# Reshaping a Nanobody Against an Archaeal Transcriptional Regulator

The target is an ArsR family transcriptional regulator from Halobacteria.

Target sequence: MPTEIKRDGPENDDAYSDDAPLTHVFGESGKVKILSALLSERDHDLTISDIHKISGVARSTVYENIGELQEMGLVVKTRERGGSQMYQINTDNEIVDHISKVEELAFERLLELER

Starting nanobody, numbered sequentially like the target: QVQLQESGGGLVEAGGSLRLSCLGSGLNDRIKRVGWFRQAPGKEREFVASIYLRSGYTNYADSVKGRFTISRDNAKNTVYLQMSSLKPEDTAVYYCAGLLSSYRPVWGQGTQVTVSS

Predicted structure:
């Protein structure tokens, strides 16, 4: 694995996707981090701001990538609240099911590697 | 510093129930997902269940679906594993574990569950 897995910054970073299991399988692209954030909140829809905070991906990058994720059927628009579009992982998509299983197995592996 | 500690293990007859607890200091924003794992003598450690602390979304191994329920109480910094319809093959040391946001695993010390037939 790469030596520069993480560059932390500050104190208490809530960016789950910076350490999310999928990034250790596929790399740290914005798309992978966004998917990881949405999978961690599978039962909820999220605004772009929520995705930014959870994924650690800049808002502009979330905006740039969310469209492709929708085109692949991985993410759906759900509703608007207060002028904000909400998004959610598409649990009806078989690709999402397989990505979720990869994420689970990667989580298990990562727990074993640094005991 | 985040630390995890299991409790609630013991001896129980087949068909019985136990509730395990995983108490974590600093669980709030440092660990996003907690899993329960178990290891029987001579076997590899295996996944049992996990929960995302923020969303409450859960996952289960097929061998425990319908019998075990993972839950959390964020106010008490505790994750629970409610085990029902226990079988002798559920006998194992049970561990809770999670990943810190900085890619570092944290494991509890384990609690023994023994299911007699």
């Amino acid at each position: 694995m790469p030596t520069e897995i993480k560059r932390d910054g500050p104190e208490n970073d809530d960016a789950y996707s910076d350490d999310a299991p999928l990034t250790h399988v596929f790399g740290e692209s914005g798309k992978v981090k966004i998917l990881s954030a949405l999978l961690s909140e599978r039962d909820h829809d999220l605004t772009i701001s929520d995705i930014h905070k959870i994924s650690g991906v800049a808002r502009s990058t979330v905006y740039e990538n969310i469209g492709e994720l929708q085109e692949m059927g991985l993410v759906v628009k759900t509703r608007e609240r207060g002028g904000s579009q909400m998004y959610q992982i598409n649990t009806d998509n078989e690709i999402v099911d397989h990505i979720s299983k990869v994420e689970e197995l990667a989580f298990e592996r990562l727990l074993e590697l640094e005991r | 510093q985040v630390q995890l500690q299991e409790s609630g293990g013991g001896l129980v007859e087949a068909g019985g129930s136990l509730r395990l607890s995983c108490l974590g200091s600093g669980l709030n924003d440092r660990i996003k997902r907690v899993g329960w794992f178990r290891q029987a003598p001579g076997k590899e450690r295996e996944f049992v269940a996990s929960i995302y602390l923020r969303s409450g979304y859960t996952n289960y191994a097929d061998s425990v679906k319908g019998r075990f329920t993972i839950s959390r109480d964020n106010a008490k910094n505790t994750v629970y594993l409610q085990m029902s319809s226990l079988k002798p093959e559920d006998t194992a040391v049970y561990y809770c574990a999670g990943l810190l946001s900085s890619y570092r695993p944290v494991w509890g010390q384990g609690t023994q569950v023994t299911v007699s037939s």

Every structure and every outcome below was computed, by scoring modelled interfaces, and none was measured in an experiment.

## 1. R33Q

Mutant R33Q; predicted target binding was strongly diminished. R33 sits in CDR1 of the binder, where its side chain formed a salt bridge with the target's E103 and lay against F107. The replacement, Q33, kept the F107 contact but lost the salt bridge. Glutamine is polar but uncharged, so the likely cost was the positive charge that had answered E103. The starting design remained the incumbent.

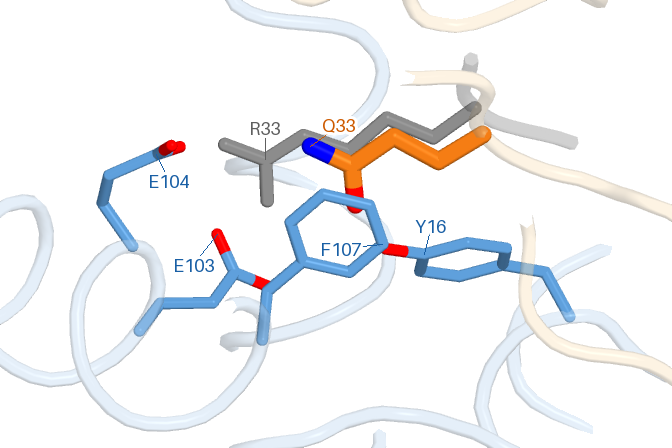
Close-up of R33Q, with the old side chain in gray, the new one in orange and the target's residues, among them E103 and F107, in blue. These views use one predicted model apiece and draw its polar contacts as dashes; the description keeps to bonds found in a majority of the models.

## 2. A97Y

Predicted binding of the binder after A97Y was far worse than that of the incumbent. A97, in CDR3, is a small residue that rested against the target's L111. Y97 met F107 instead, and the whole binder settled into a different pose. Tyrosine is much larger than alanine, and its bulk probably could not be housed in the original arrangement. The change was not carried forward.

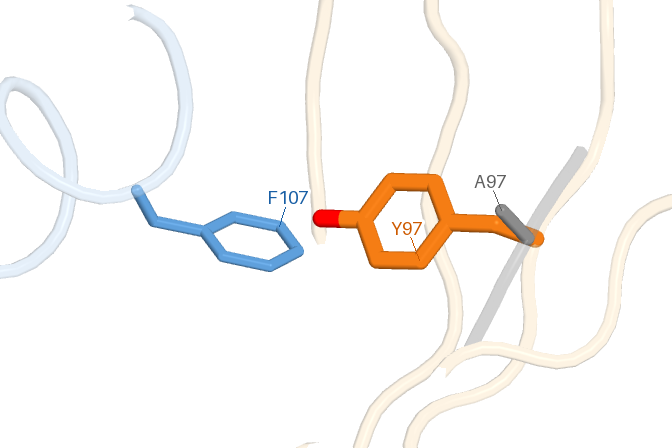
Close-up of A97Y, with the old binder laid onto the new pose and the target's F107 drawn.

## 3. Y103R

Y103R on the binder: predicted binding was flat against the incumbent. Y103, in CDR3, had its ring against the target's H24. R103 gave up that contact and made only a marginal one with R115. Two arginines carry the same charge, so little attraction was to be expected there. The level result suggests that the H24 contact had contributed little in this design. The incumbent stayed unchanged.

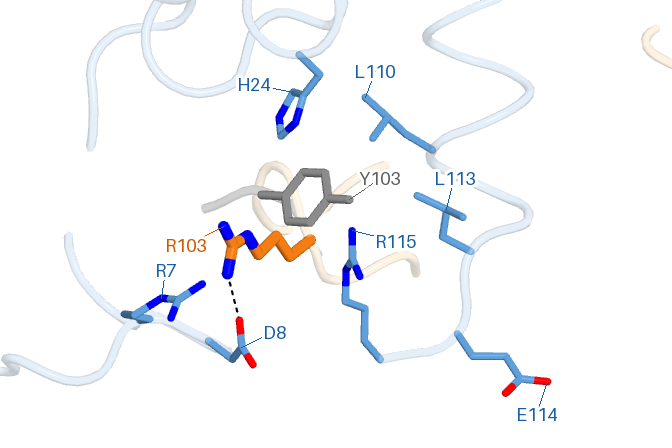
Close-up of Y103R, with the target's H24, L110 and R115 among the residues drawn.

## 4. R33Q + S50G + Y52K + P105G

The combination R33Q + S50G + Y52K + P105G was expected to weaken the complex with the target, and by a large margin. In the incumbent, R33 paired with E103, while Y52 in CDR2 lay against Y16 and S40 and hydrogen-bonded to E103. P105 in CDR3 covered L111 and E114, and S50 had only a faint contact with F107. The mutant gave no reliable model of the bound state, so its new contacts cannot be read. R33Q had already been costly alone, but the shares of the other three changes remain unknown. None was kept.

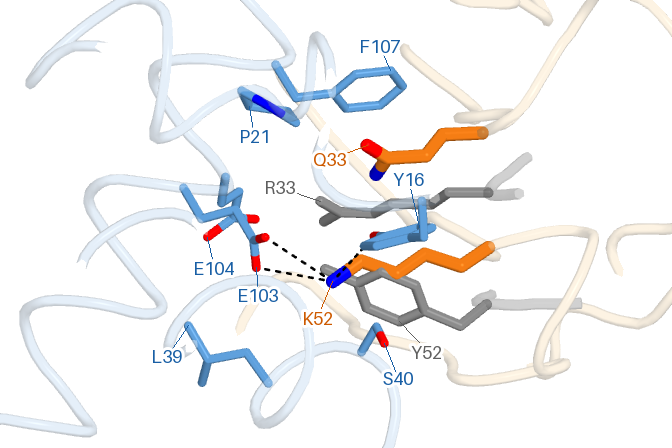
Close-up of Y52K and R33Q, with the target's Y16, S40, E103 and F107 among the residues drawn.

## 5. Y52F

Looking at Y52F, the predicted binding verdict was favorable, a plain improvement. The change removed only the hydroxyl group of the CDR2 tyrosine. With it went the hydrogen bond to the target's E103, and the contact with Y16 also dropped out, while F52 still lay against S40. The surviving contacts do not show where the gain came from. One inference is that the aromatic ring was the useful part of this side chain and the polar group was dispensable. Y52F was carried forward, and the design bearing it became the incumbent.

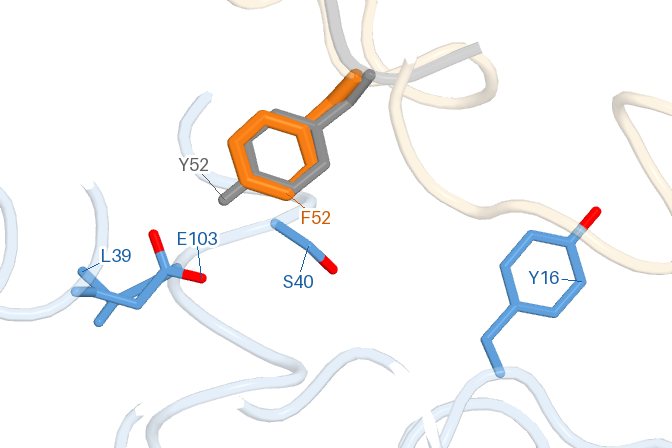
Close-up of Y52F, with the target's Y16, L39, S40 and E103 drawn.

## 6. L99G

Engineered into the incumbent, the L99G mutation was predicted to loosen binding to the target. L99, in CDR3, had rested on a greasy patch formed by the target's F107, L110 and L111. G99 has no side chain to offer and made no lasting contact. The loss of that hydrophobic surface is the likely reason for the decline, which was clear but not among the largest. L99 was retained.

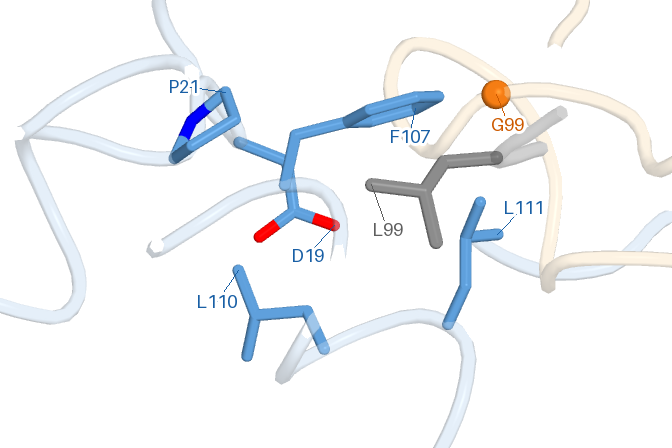
Close-up of L99G, with the target's F107, L110 and L111 among the residues drawn.

## 7. N28Y

Mutant N28Y; predicted target binding was preserved. N28, in CDR1, had no lasting contact with the target, and neither did Y28. Elsewhere, the backbone of the binder's S102 gained a hydrogen bond to the target's D19, with no visible benefit overall. A larger aromatic side chain probably changes little where it has no target surface to meet. The incumbent kept N28.

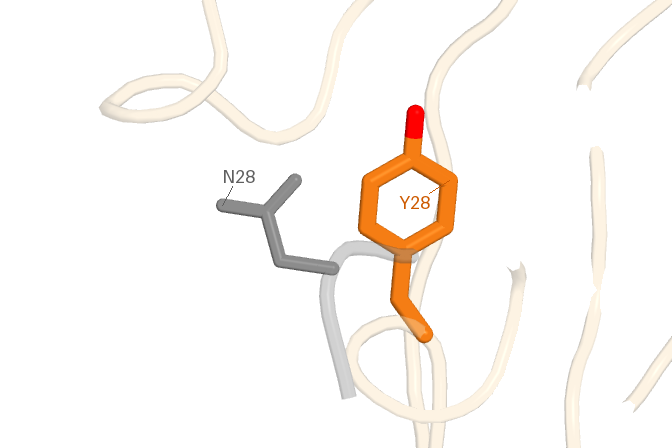
Close-up of N28Y, with the old binder laid onto the new pose and no target residue near enough to be drawn.

## 8. K32R + F52R + A97L + S101G

Predicted binding of the binder after K32R + F52R + A97L + S101G was far worse than that of the incumbent. Before the changes, K32 in CDR1 lay against the target's Y16, F52 against S40 and A97 against L111, while S101 in CDR3 only grazed D18. The modelling settled on no trustworthy pose for the mutant. K32R kept its positive charge, whereas F52R exchanged an aromatic ring for a charged chain and A97L added bulk. Either of the latter could have hurt, but the set does not separate them. All four were dropped.

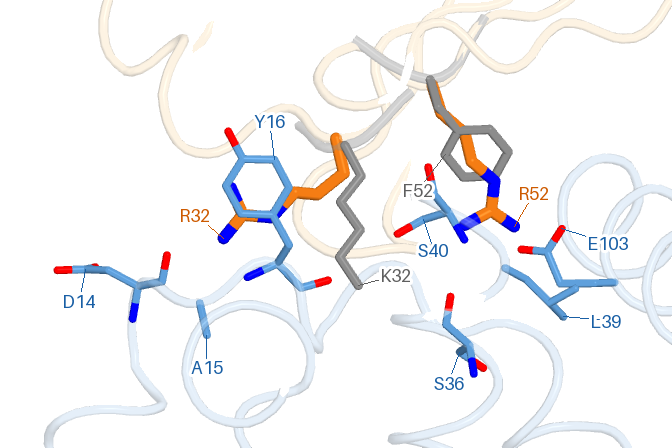
Close-up of F52R and K32R, with the variant laid onto the earlier design's pose and the target's D14, Y16, S40 and E103 among the residues drawn.

## 9. S101P

S101P on the binder: predicted binding was up against the incumbent, by a plain margin. The residue itself, in CDR3, merely exchanged a slight contact with the target's D18 for one with D19. Its neighbours changed more: the backbone of S102 hydrogen-bonded to D19, and the side chain of Y103 hydrogen-bonded to the backbone of H24. These additions may have helped, but the S102 bond had also appeared with N28Y without any gain, so the contacts leave the cause open. S101P joined Y52F in the new incumbent.

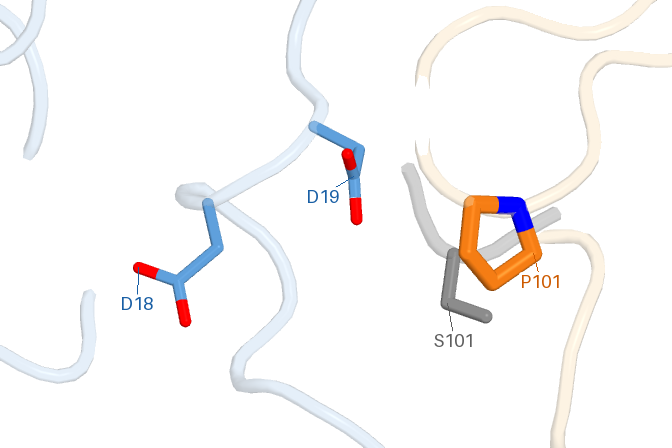
Close-up of S101P, with the target's D18 and D19 drawn.

## 10. R54S

R54S was expected to weaken the complex with the target, to a plain degree. R54, in CDR2, had formed a salt bridge with the target's E41 and lain along I54. S54 is short and uncharged; it retained only a slight contact with E41 and none with I54. Losing both the opposite charge and the reach of arginine probably explains the decline. R54 stayed in the incumbent.

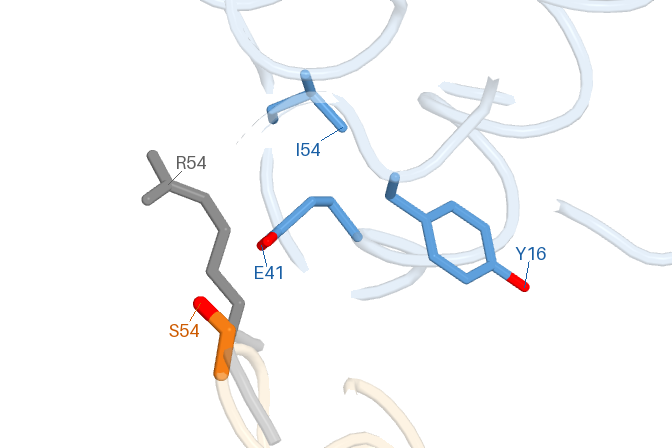
Close-up of R54S, with the target's Y16, E41 and I54 drawn.

## 11. Y57N

Looking at Y57N, the predicted binding verdict was neutral. Y57, in CDR2, had lain against the target's R42 and D43. N57 kept both neighbours, reached E41 as well, and hydrogen-bonded to the backbone of S40. The backbone of the binder's T58 also gained a hydrogen bond to R42. These polar contacts may have offset the loss of the larger aromatic surface. Y57 was kept.

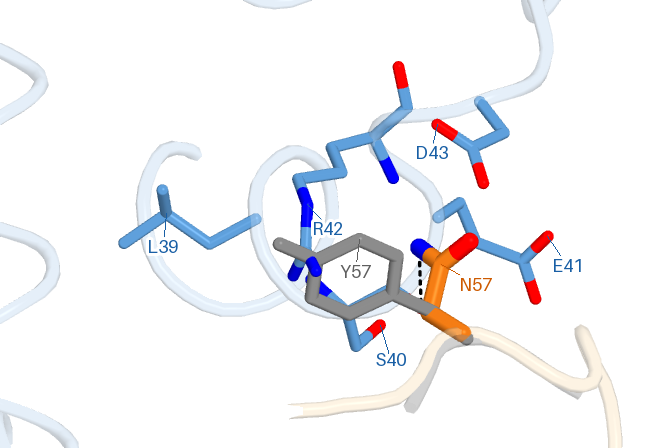
Close-up of Y57N, with the target's S40, E41, R42 and D43 among the residues drawn.

## 12. G35M

Engineered into the incumbent, the G35M mutation was predicted to loosen binding to the target severely. G35, in CDR1, only skimmed the target's F107. M35 gained contacts with F107 and E108, but the binder's F47 lost its place against E108. Y103 also gave up its hydrogen bonds to T23 and the backbone of H24, taking one to the backbone of D18 instead. A long side chain in place of none probably crowded a tight spot. G35 was retained.

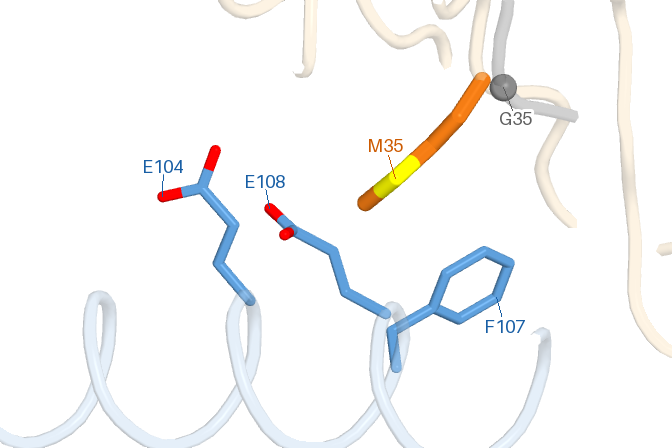
Close-up of G35M, with the target's E104, F107 and E108 drawn.

## 13. R33W

Mutant R33W; predicted target binding was greatly diminished. The incumbent's R33 still held its salt bridge with the target's E103 and its contact with F107. With W33 no dependable bound pose emerged, so any replacement contacts are unknown. Tryptophan is aromatic but uncharged, and like glutamine at this position it cannot balance the negative charge of E103. That shared deficiency is the likeliest reason. R33 remained.

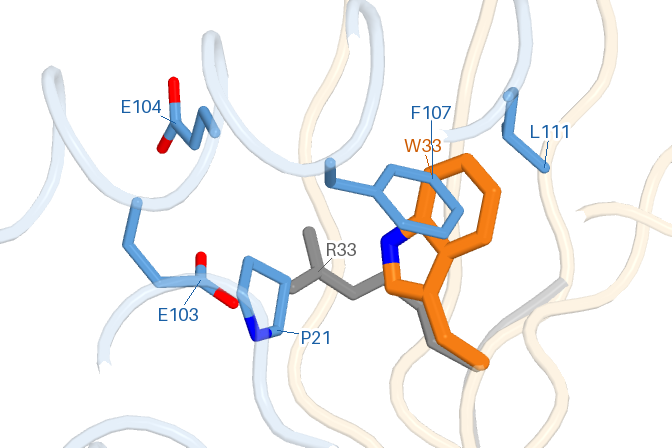
Close-up of R33W, with the variant laid onto the earlier design's pose and the target's E103, E104 and F107 among the residues drawn.

## 14. N28G + R30E + R54S + P101S

Predicted binding of the binder after N28G + R30E + R54S + P101S was far worse than that of the incumbent. Positions 28 and 30, in CDR1, had no lasting target contact before or after. S54 hydrogen-bonded to the target's E41 but could not restore the salt bridge of R54, and P101S returned that position to its starting residue. Elsewhere, Y57 lost D43, Y103 lost its hydrogen bonds to T23 and the backbone of H24, and the binder's R45 came close to the target's R115, a pairing of like charges. R54S had been unfavorable alone; how the rest of the loss divides is unresolved. The incumbent stood.

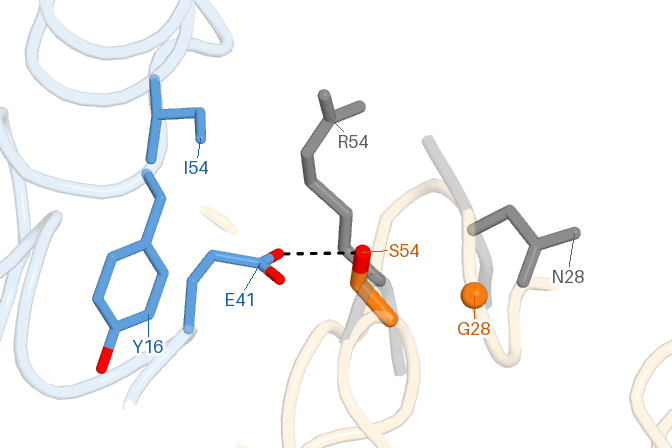
Close-up of R54S and N28G, with the target's Y16, E41 and I54 drawn.

## 15. D29N + S55L + L99I + P105E

D29N + S55L + L99I + P105E on the binder: predicted binding was sharply down against the incumbent. S55 in CDR2 had hydrogen-bonded to the backbone of the target's S40 and touched E41. L99 had covered F107, L110 and L111, and P105 had rested on L111; D29 in CDR1 had no lasting contact. The mutant yielded no bound model that could be trusted. Leucine cannot replace the hydrogen bond of S55, and P105E set a charge beside a leucine, so either may have contributed, but the changes were not tested separately. All were discarded.

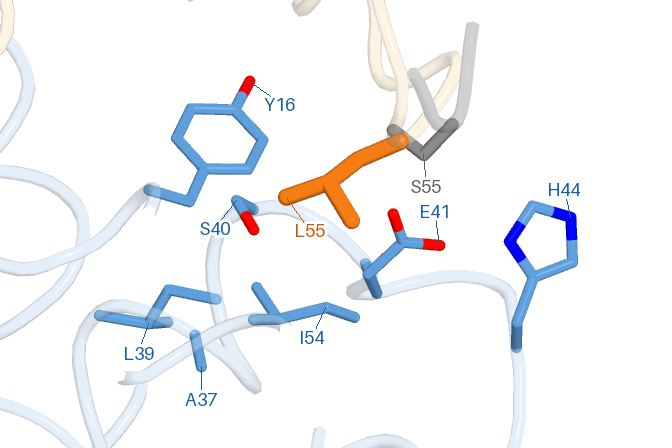
Close-up of S55L, with the variant laid onto the earlier design's pose and the target's S40, E41 and I54 among the residues drawn.

## 16. N28G + R30E + L100A + Y103F

The combination N28G + R30E + L100A + Y103F was expected to strengthen the complex with the target, by a plain margin. Positions 28, 30 and 100 had no lasting target contact before or after. At 103, phenylalanine kept the tyrosine's contacts with D19, H24 and L110 but lost its hydrogen bonds to T23 and to the backbones of A20 and H24. The contacts therefore do not explain the gain, and it cannot be assigned to any one change. They do suggest that those hydrogen bonds were not essential. All four changes entered the new incumbent, alongside Y52F and S101P.

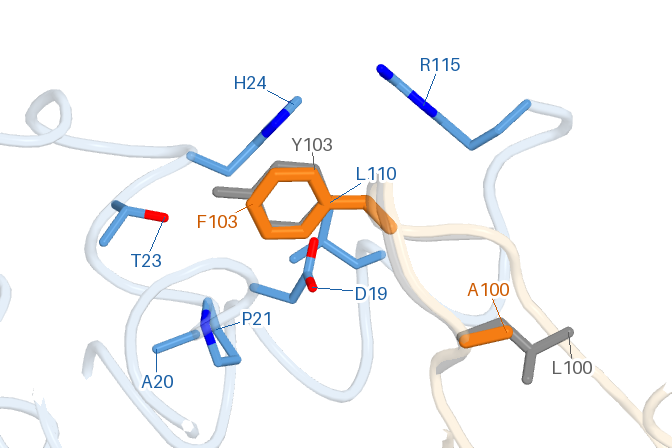
Close-up of Y103F and L100A, with the target's D19, T23, H24 and L110 among the residues drawn.

## 17. R104Y

Looking at R104Y, the predicted binding verdict was neutral. R104, in CDR3, had only brushed the target's R115, a residue of the same charge. Y104 removed that like-charge pairing and lay more fully against R115, yet the complex was not predicted to improve. The added contact was probably worth little. The incumbent kept R104.

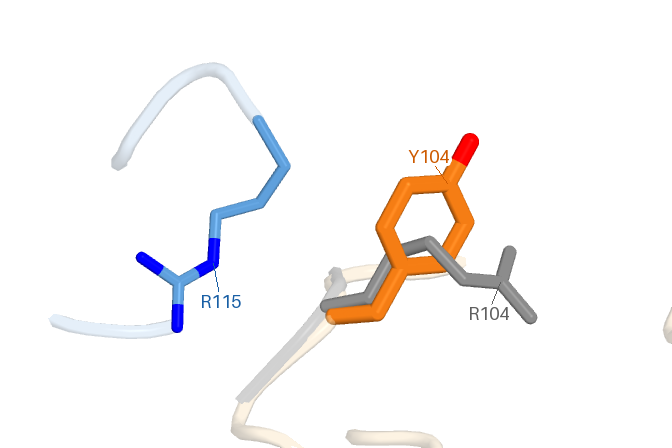
Close-up of R104Y, with the target's R115 drawn.

## The best design

The best design overall was the mutant from the sixteenth trial, carrying N28G, R30E, Y52F, L100A, S101P and Y103F. It was predicted to bind far better than the starting nanobody.

Final nanobody: QVQLQESGGGLVEAGGSLRLSCLGSGLGDEIKRVGWFRQAPGKEREFVASIFLRSGYTNYADSVKGRFTISRDNAKNTVYLQMSSLKPEDTAVYYCAGLAPSFRPVWGQGTQVTVSS

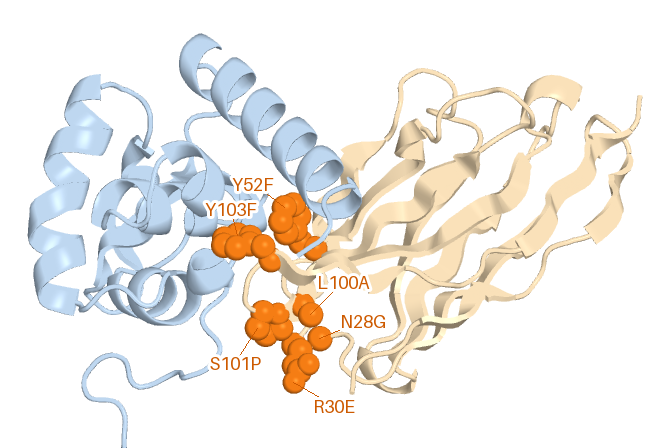
The whole final complex, with the target in pale blue, the binder in pale orange and the side chains that differ from the start as orange spheres.

## What this target wants from a binder

The predictions favor positive charge opposite the target's acidic residues. Position 33 needs arginine to face E103: neutral glutamine and tryptophan each brought a large predicted loss. Position 54 also favors arginine, which pairs with E41 and reaches I54; serine alone was worse.

Around F107, L110 and L111, the predictions favor a hydrophobic side chain at position 99, since glycine there was unfavorable. Size matters nearby. Position 97 favors small alanine over tyrosine, and position 35 favors glycine over methionine. Leucine at 97 appeared only in a losing combination, so its own effect is unknown.

Position 52 favors phenylalanine over tyrosine. Lysine and arginine there occurred only within failed combinations, which is a caution rather than proof. Proline was favored at 101, though its contacts do not say why. At 103, phenylalanine belonged to a favorable set and arginine was neutral, so a hydroxyl group there seems unnecessary.

Some positions appear tolerant: asparagine at 57 and tyrosine at 28 or 104 changed little. S55 and P105 make plausible contacts, with the S40 backbone and with L111, but their replacements were never tested alone. The same caution covers K32, whose only replacement came in a group.

What to avoid, on these predictions, is removing the charges that meet E103 and E41, stripping the hydrophobic contact at 99, or forcing bulk into positions 35 and 97. A new contact is not a gain in itself: methionine at 35 made several and still fared far worse.